Editing a minibinder against ribonuclease VapC

The target was the bacterial ribonuclease VapC: MNKIFLDTNVLVSAIDTTRKNHKKAIKLIEKIKKNTYQAFISTQIVGEFYVSLTRNFGGINAPLSPDEARKEIEEMLFSGLFIVLPVTEDILRRCLALCSEKDVIGVRFWDVVIIATMLENKIPIICTENLKDFRKFEDLVTVKDLGDSSC

The starting minibinder, and first reference, was: QSLTHPGKRIPDLTEAEIRRDMAHSEAWMAVLARKARETGNPDEREMYEFLRLFPELHLQRLKAAL

Co-folded model of the target and the binder:
Amino acid sequence: MNKIFLDTNVLVSAIDTTRKNHKKAIKLIEKIKKNTYQAFISTQIVGEFYVSLTRNFGGINAPLSPDEARKEIEEMLFSGLFIVLPVTEDILRRCLALCSEKDVIGVRFWDVVIIATMLENKIPIICTENLKDFRKFEDLVTVKDLGDSSC
Amino acid sequence: QSLTHPGKRIPDLTEAEIRRDMAHSEAWMAVLARKARETGNPDEREMYEFLRLFPELHLQRLKAAL
């Protein structure tokens, strides 16, 4: 069974019908339900998903209140669909080493936290809509573009 | 409840705890159904319907543990 990590934008596309890749995200969810993939997210992804569910602009089509987002995320966490990985101190240490090695600055730090999480947990594949954000790390992990049906 | 071990928590629940969690999931699904009925925007309605995916799966797992 292939282990796959899901970027936040994949989760957003799954629940928001106005997203370009909504249907592709739903097809990926069906593969996960059928055990074609063992799907992983992290505590970082949960936090980013909360931001997407509640923000007034750039998030989902109709933002949720904080309490509504809490309820939805709790249901996601207990659905059994995803394995949720903690962002540990060891992951952060690996992340800092990678940022130094790859000359990563600013907010791109958070992409490296994802890569370090995957490496520490031996997860070889990430599904994302933002292929170019992960290009520097293609020597370390396989990056699959939700938008071209490779997930 | 644990973010790191999703499969271990349901087997440790009592029947009373399982039924409380089922009621929680059912109540949230009812709120989502009401939002879907009340919105005049078809894109919002479809989104509320898709938000039911997670509580439906959670409820299925809880029912299997009874």

All structures and binding outcomes below came from computation, and none was measured.

The first design, P55D, was predicted to destabilize the complex severely. P55, in the binder's second helix, had packed against target E75, whereas the variant could not be placed with confidence. Setting one carboxylate beside another probably caused repulsion.

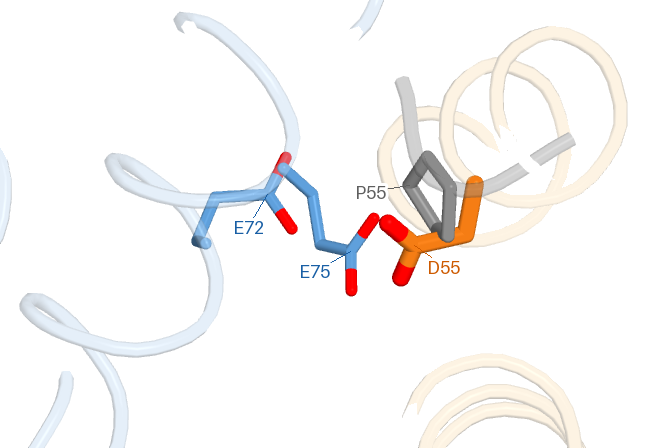
P55D laid onto the reference pose near target E72 and E75, with the old side chain gray, the new one orange and target residues blue. Throughout, dashed lines are the polar contacts of just the one model drawn; some don't hold up in repeat predictions, and the text doesn't count them.

S25V/F50H/R61M also brought a large predicted destabilization. In the first helix, V25 lost serine's hydrogen bond to target E75. In the second, H50 hydrogen-bonded to target T17 but gave up packing on H22 and I26, while M61 stayed against target S79 and G80 without arginine's bond to the F78 backbone. Any of these losses could have contributed.

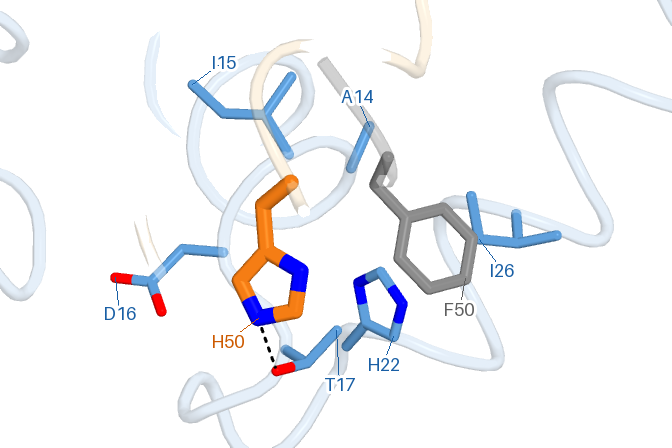
F50H beside target T17, H22 and I26.

Q1T/L3Y/P55H was predicted to destabilize the complex. In the binder's opening loop, T1 still lay against target F78, and Y3 gained packing on target E75 and F78 and a hydrogen bond to E75. H55 added a bond to target E72. Binder M47 and F50, however, exchanged some packing partners, and the extra hydrogen bonds brought no net benefit.

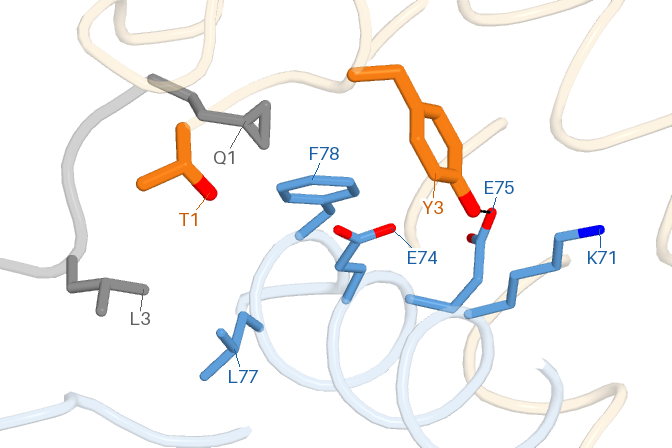
L3Y and Q1T near target E75 and F78, with the old binder laid onto the new pose.

With E46L, predicted stability was essentially unchanged. Leucine rested against target T17 as glutamate had, suggesting that this second-helix contact did not require a charge. The starting design remained the reference.

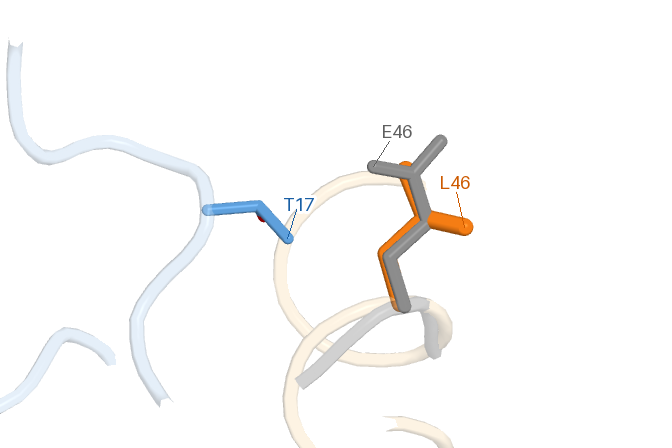
E46L beside target T17.

F50E was predicted to destabilize the complex greatly. Phenylalanine had covered target T17, H22 and I26, and with glutamate no reliable binding arrangement emerged. Burying a charge against this partly nonpolar patch was probably costly.

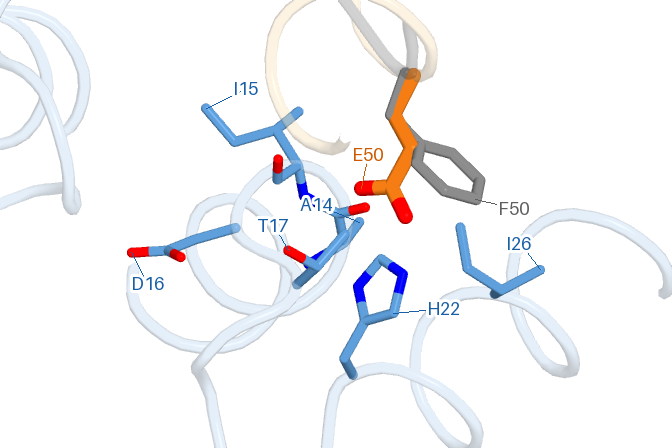
F50E laid onto the reference pose near target T17, H22 and I26.

A large destabilization was likewise predicted for R9V/L51W/F54Y, whose placement was uncertain. Binder R9, in a loop, had made no consistent contact. In the second helix, L51 had fitted against target I15, L64 and E72, and F54 against target E75, M76, S79, L81 and F82. Larger side chains may have crowded these sites, although neither edit was tested alone.

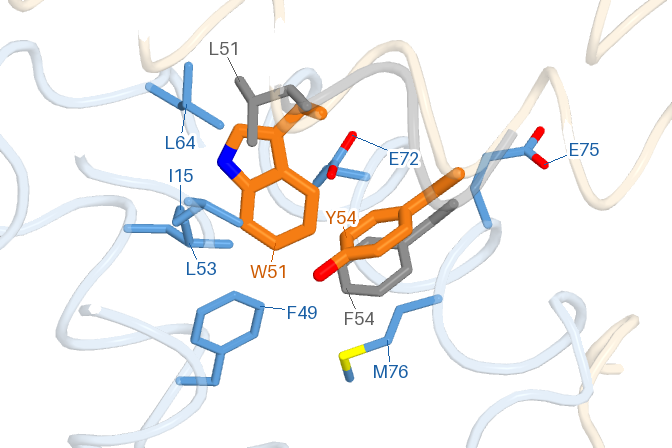
F54Y and L51W laid onto the reference pose near target I15, L64 and M76.

W28E/M47F/F54H was predicted to destabilize the complex sharply and gave no dependable structure. First-helix W28 had lain across target E68, K71 and E72, hydrogen-bonding to E72, so glutamate there risked repulsion. Second-helix M47 had packed on target I60 and A62, and H54 made the side chain facing target M76, L81 and F82 more polar. The three effects could not be separated.

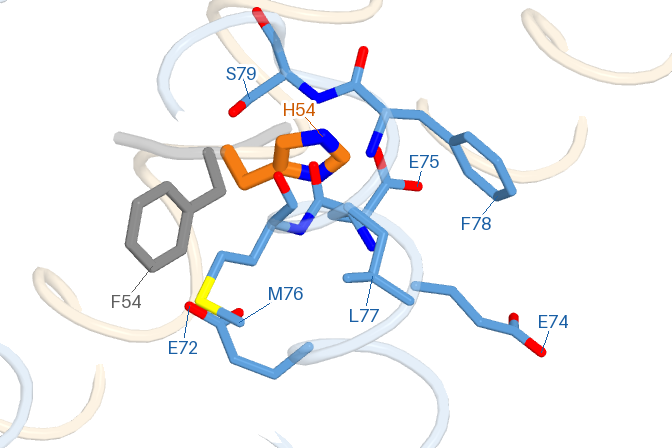
F54H laid onto the reference pose near target E75, M76 and S79.

For L51Q/L57Y/R61Q, the prediction was again a much less stable complex. Q51 hydrogen-bonded to target E72 but no longer reached L64, and Y57 kept leucine's packing on target S79 and L81. Q61 only grazed target S79 and lost the bond to the F78 backbone. Placing an amide in the nonpolar site at 51 was one plausible cost.

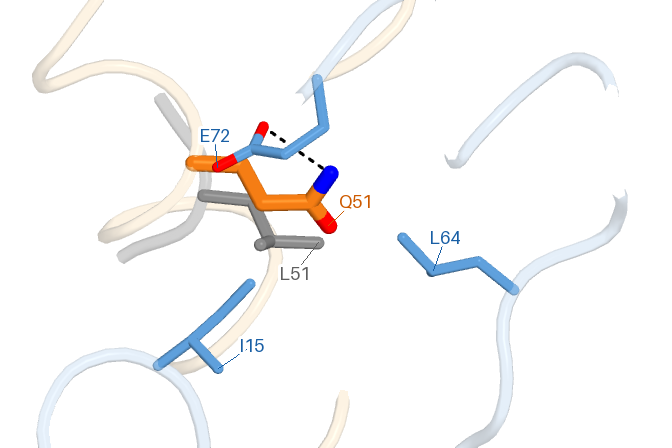
L51Q among target I15, L64 and E72.

Q1F/H24K/F50S left predicted stability about the same and was not kept. F1 lost contact with target F78, and first-helix K24, like histidine, only brushed target E75. S50 replaced the ring's contacts with packing on target I15 and a hydrogen bond to the A14 backbone, while binder M47 and L53 gained contacts. A ring at 50 therefore seemed dispensable, at least alongside these edits.

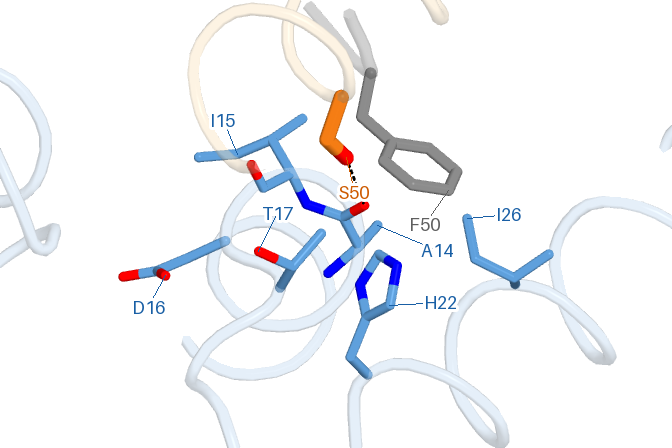
F50S near target A14, I15 and I26.

W28R was predicted neither to stabilize nor to destabilize the complex appreciably. Arginine formed a salt bridge with target E72, but lost tryptophan's packing on target E68 and brought its positive charge close to target K71. These effects may have cancelled, and W28 was retained.

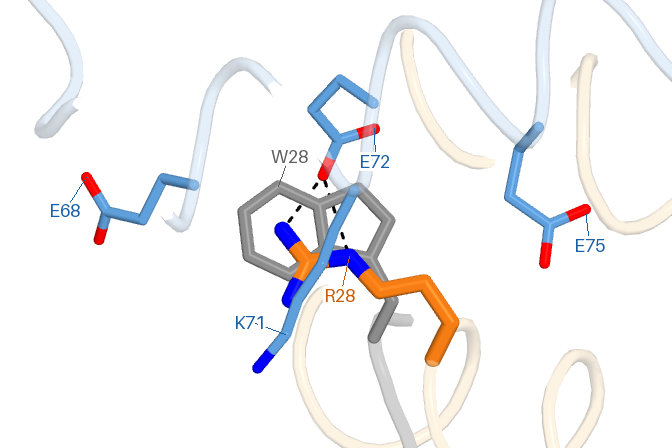
W28R beside target E68, K71 and E72.

P6E/H58F/R61H was predicted to stabilize the complex and became the reference. Loop position 6 had no lasting target contact before or after. Late in the second helix, F58 kept the packing on target F78 while losing histidine's bond to E75, and H61 bonded to the backbone of target S79 instead of F78. In the opening loop, Q1 left target F78, but H5 packed on it and S2 bonded to the target L77 backbone. Better enclosure of F78 may have helped, though no single edit could be credited.

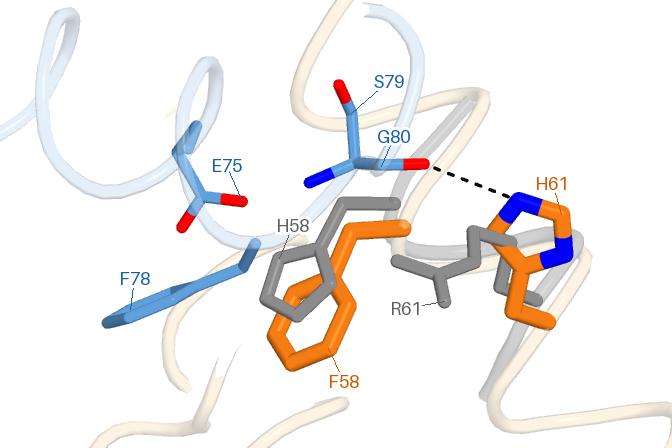
H58F and R61H near target E75, F78 and S79.

Added to this reference, M47Y was predicted to stabilize the complex further and was carried forward. Methionine had touched target I60 and A62, whereas tyrosine packed against target I15, L53, F57 and I60. The larger ring appeared to fill this hydrophobic pocket more fully, even though binder L51 lost contact with target I15.

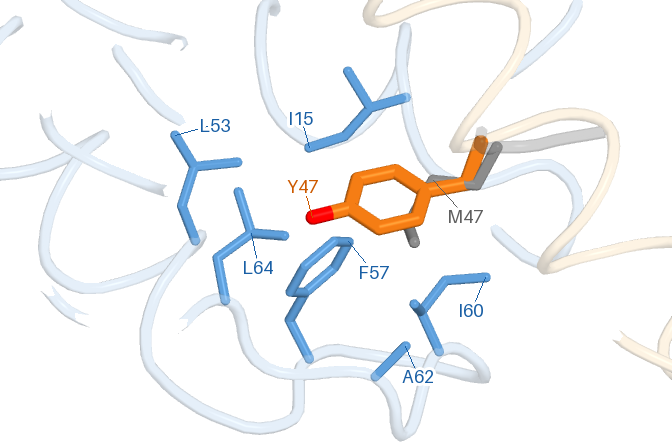
M47Y among target I15, L53, F57 and I60.

L3V/W28K/F54I was predicted to destabilize the complex heavily, and its position on the target was unresolved. Binder L3 had only skimmed target F78, and the similarly positive arginine had been tolerated at 28 in an earlier background. That cast suspicion, without proof, on I54, whose branched side chain might not cover target M76, L81 and F82 as the flat ring had.

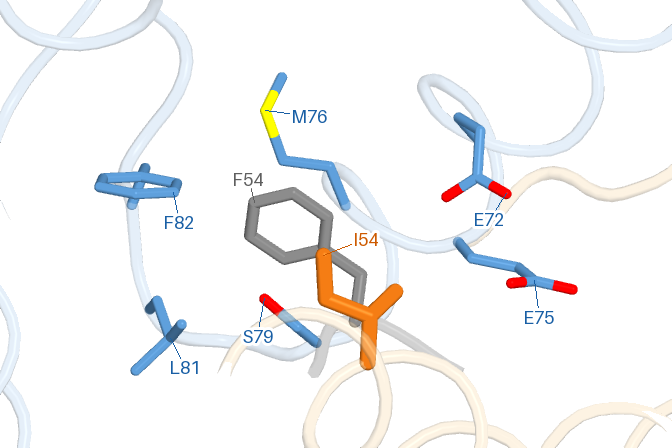
F54I near target M76, L81 and F82.

Predicted stability fell with E46Q. Glutamine kept the packing on target T17 and added a hydrogen bond to it, but binder D43 lost its own bond to T17, Y47 lost target L53, and F50 shifted partners. Since leucine had been tolerated earlier, this rearrangement seemed a likelier cause than removal of the charge.

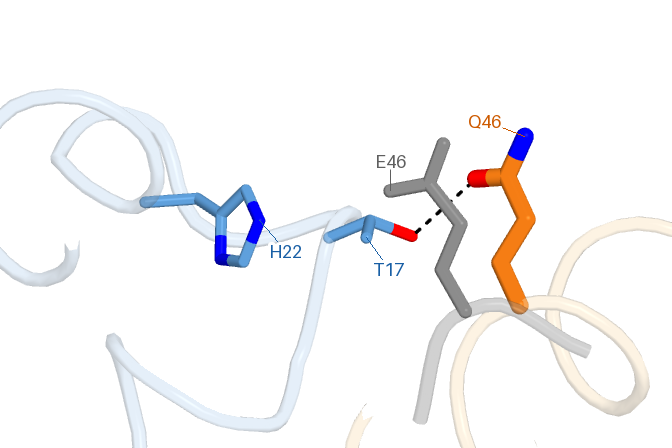
E46Q near target T17 and H22.

D43H was predicted to stabilize the complex and gave the next reference. At the start of the second helix, histidine hydrogen-bonded to target T17 and packed on T18, just as aspartate had. The differences lay nearby, where binder N41 and E44 gained bonds to the backbone of target G59 and N61, respectively. Histidine may have seated this end of the helix better.

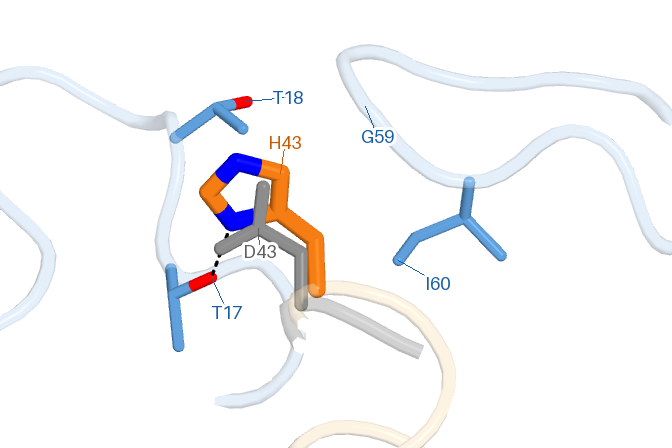
D43H near target T17, T18, G59 and I60.

S25T was predicted to destabilize the complex. Threonine preserved the hydrogen bond to target E75 and added packing there, yet binder H43 lost its bond to target T17 and Y47 lost target L53. The extra methyl group may have nudged the binder, but the local contacts did not explain the result.

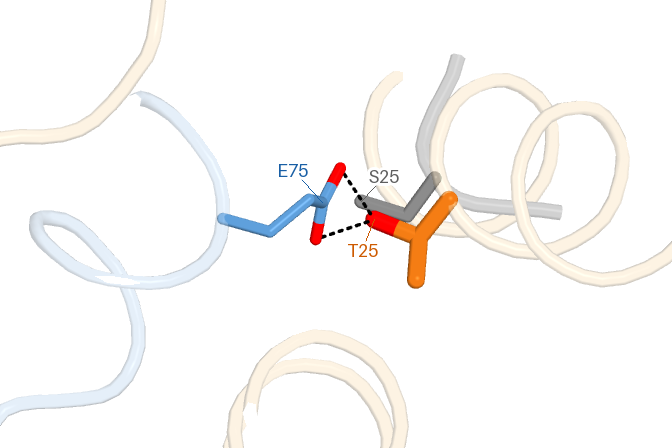
S25T beside target E75.

H24A made little difference to predicted stability and was not adopted. Both side chains were only marginally in contact with target E75, consistent with a position outside the main interface.

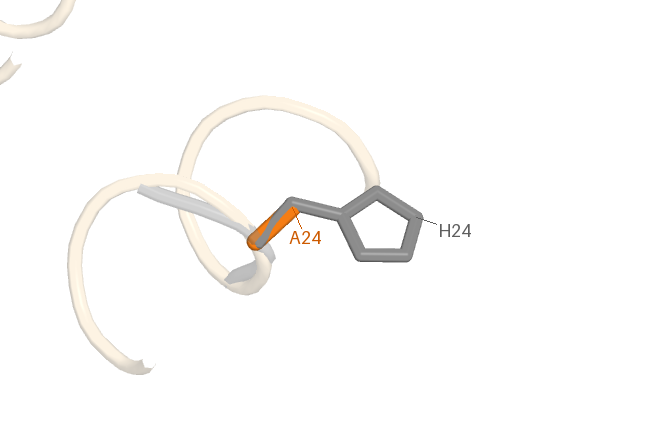
H24A, with no target residue close enough to be drawn.

S25Y/K35R/Y48M was predicted to destabilize the complex drastically, with no trustworthy binding geometry. Binder S25 had hydrogen-bonded to target E75, first-helix K35 had formed a salt bridge with target E68, and second-helix Y48 had scarcely reached target A62. As even threonine had been unfavorable at 25, tyrosine's bulk was a plausible cause, though it was not isolated.

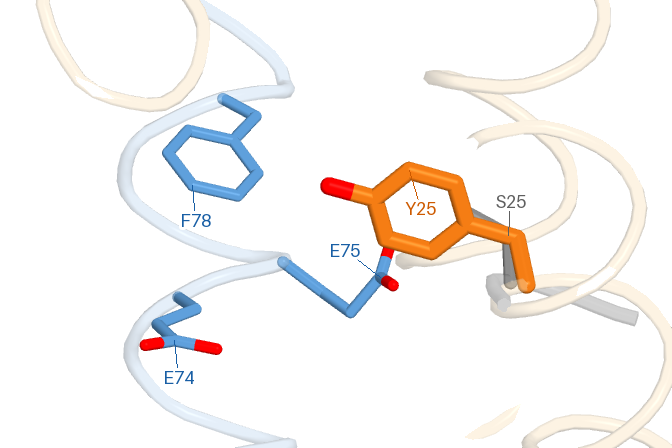
S25Y laid onto the reference pose near target E74, E75 and F78.

The best design overall combined P6E/D43H/M47Y/H58F/R61H. It was predicted to form a far more stable complex than the starting design, with a confidently modelled interface.

Its sequence was: QSLTHEGKRIPDLTEAEIRRDMAHSEAWMAVLARKARETGNPHEREYYEFLRLFPELFLQHLKAAL

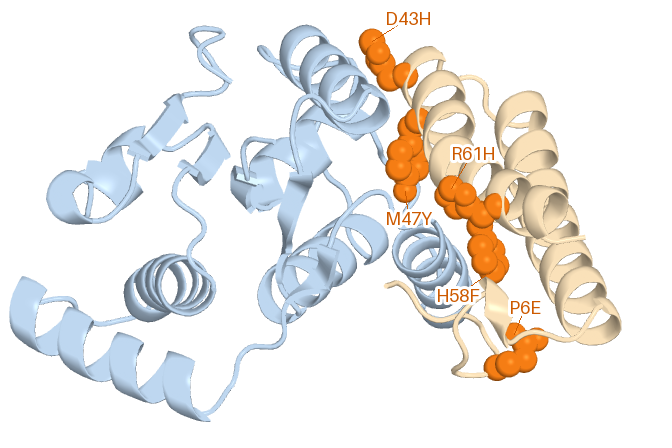
The whole final complex, with the target pale blue, the binder pale orange and side chains that differ from the start as orange spheres.

Against VapC, the predictions favored an interface carried mainly by hydrophobic side chains on the binder's second helix. Tyrosine at 47 suited the pocket of target I15, L53, F57 and I60. The best design kept L51 and F54, the latter against target M76, L81 and F82, and every design altering either fared much worse, although always with other edits present. Phenylalanine at 58, introduced with histidine at 61, faced target F78.

Around this core, the predictions favored histidine at 43 beside target T17 and T18, and a small serine at 25 bonding to target E75. Binder W28 and K35 met the charged stretch around target E68 and E72, with arginine an acceptable substitute at 28, while position 24 was permissive. The predictions argued against acidic residues at 50 or 55, glutamine at 46 and larger side chains at 25. They also gave no reliable reward for an added hydrogen bond when neighboring contacts were lost.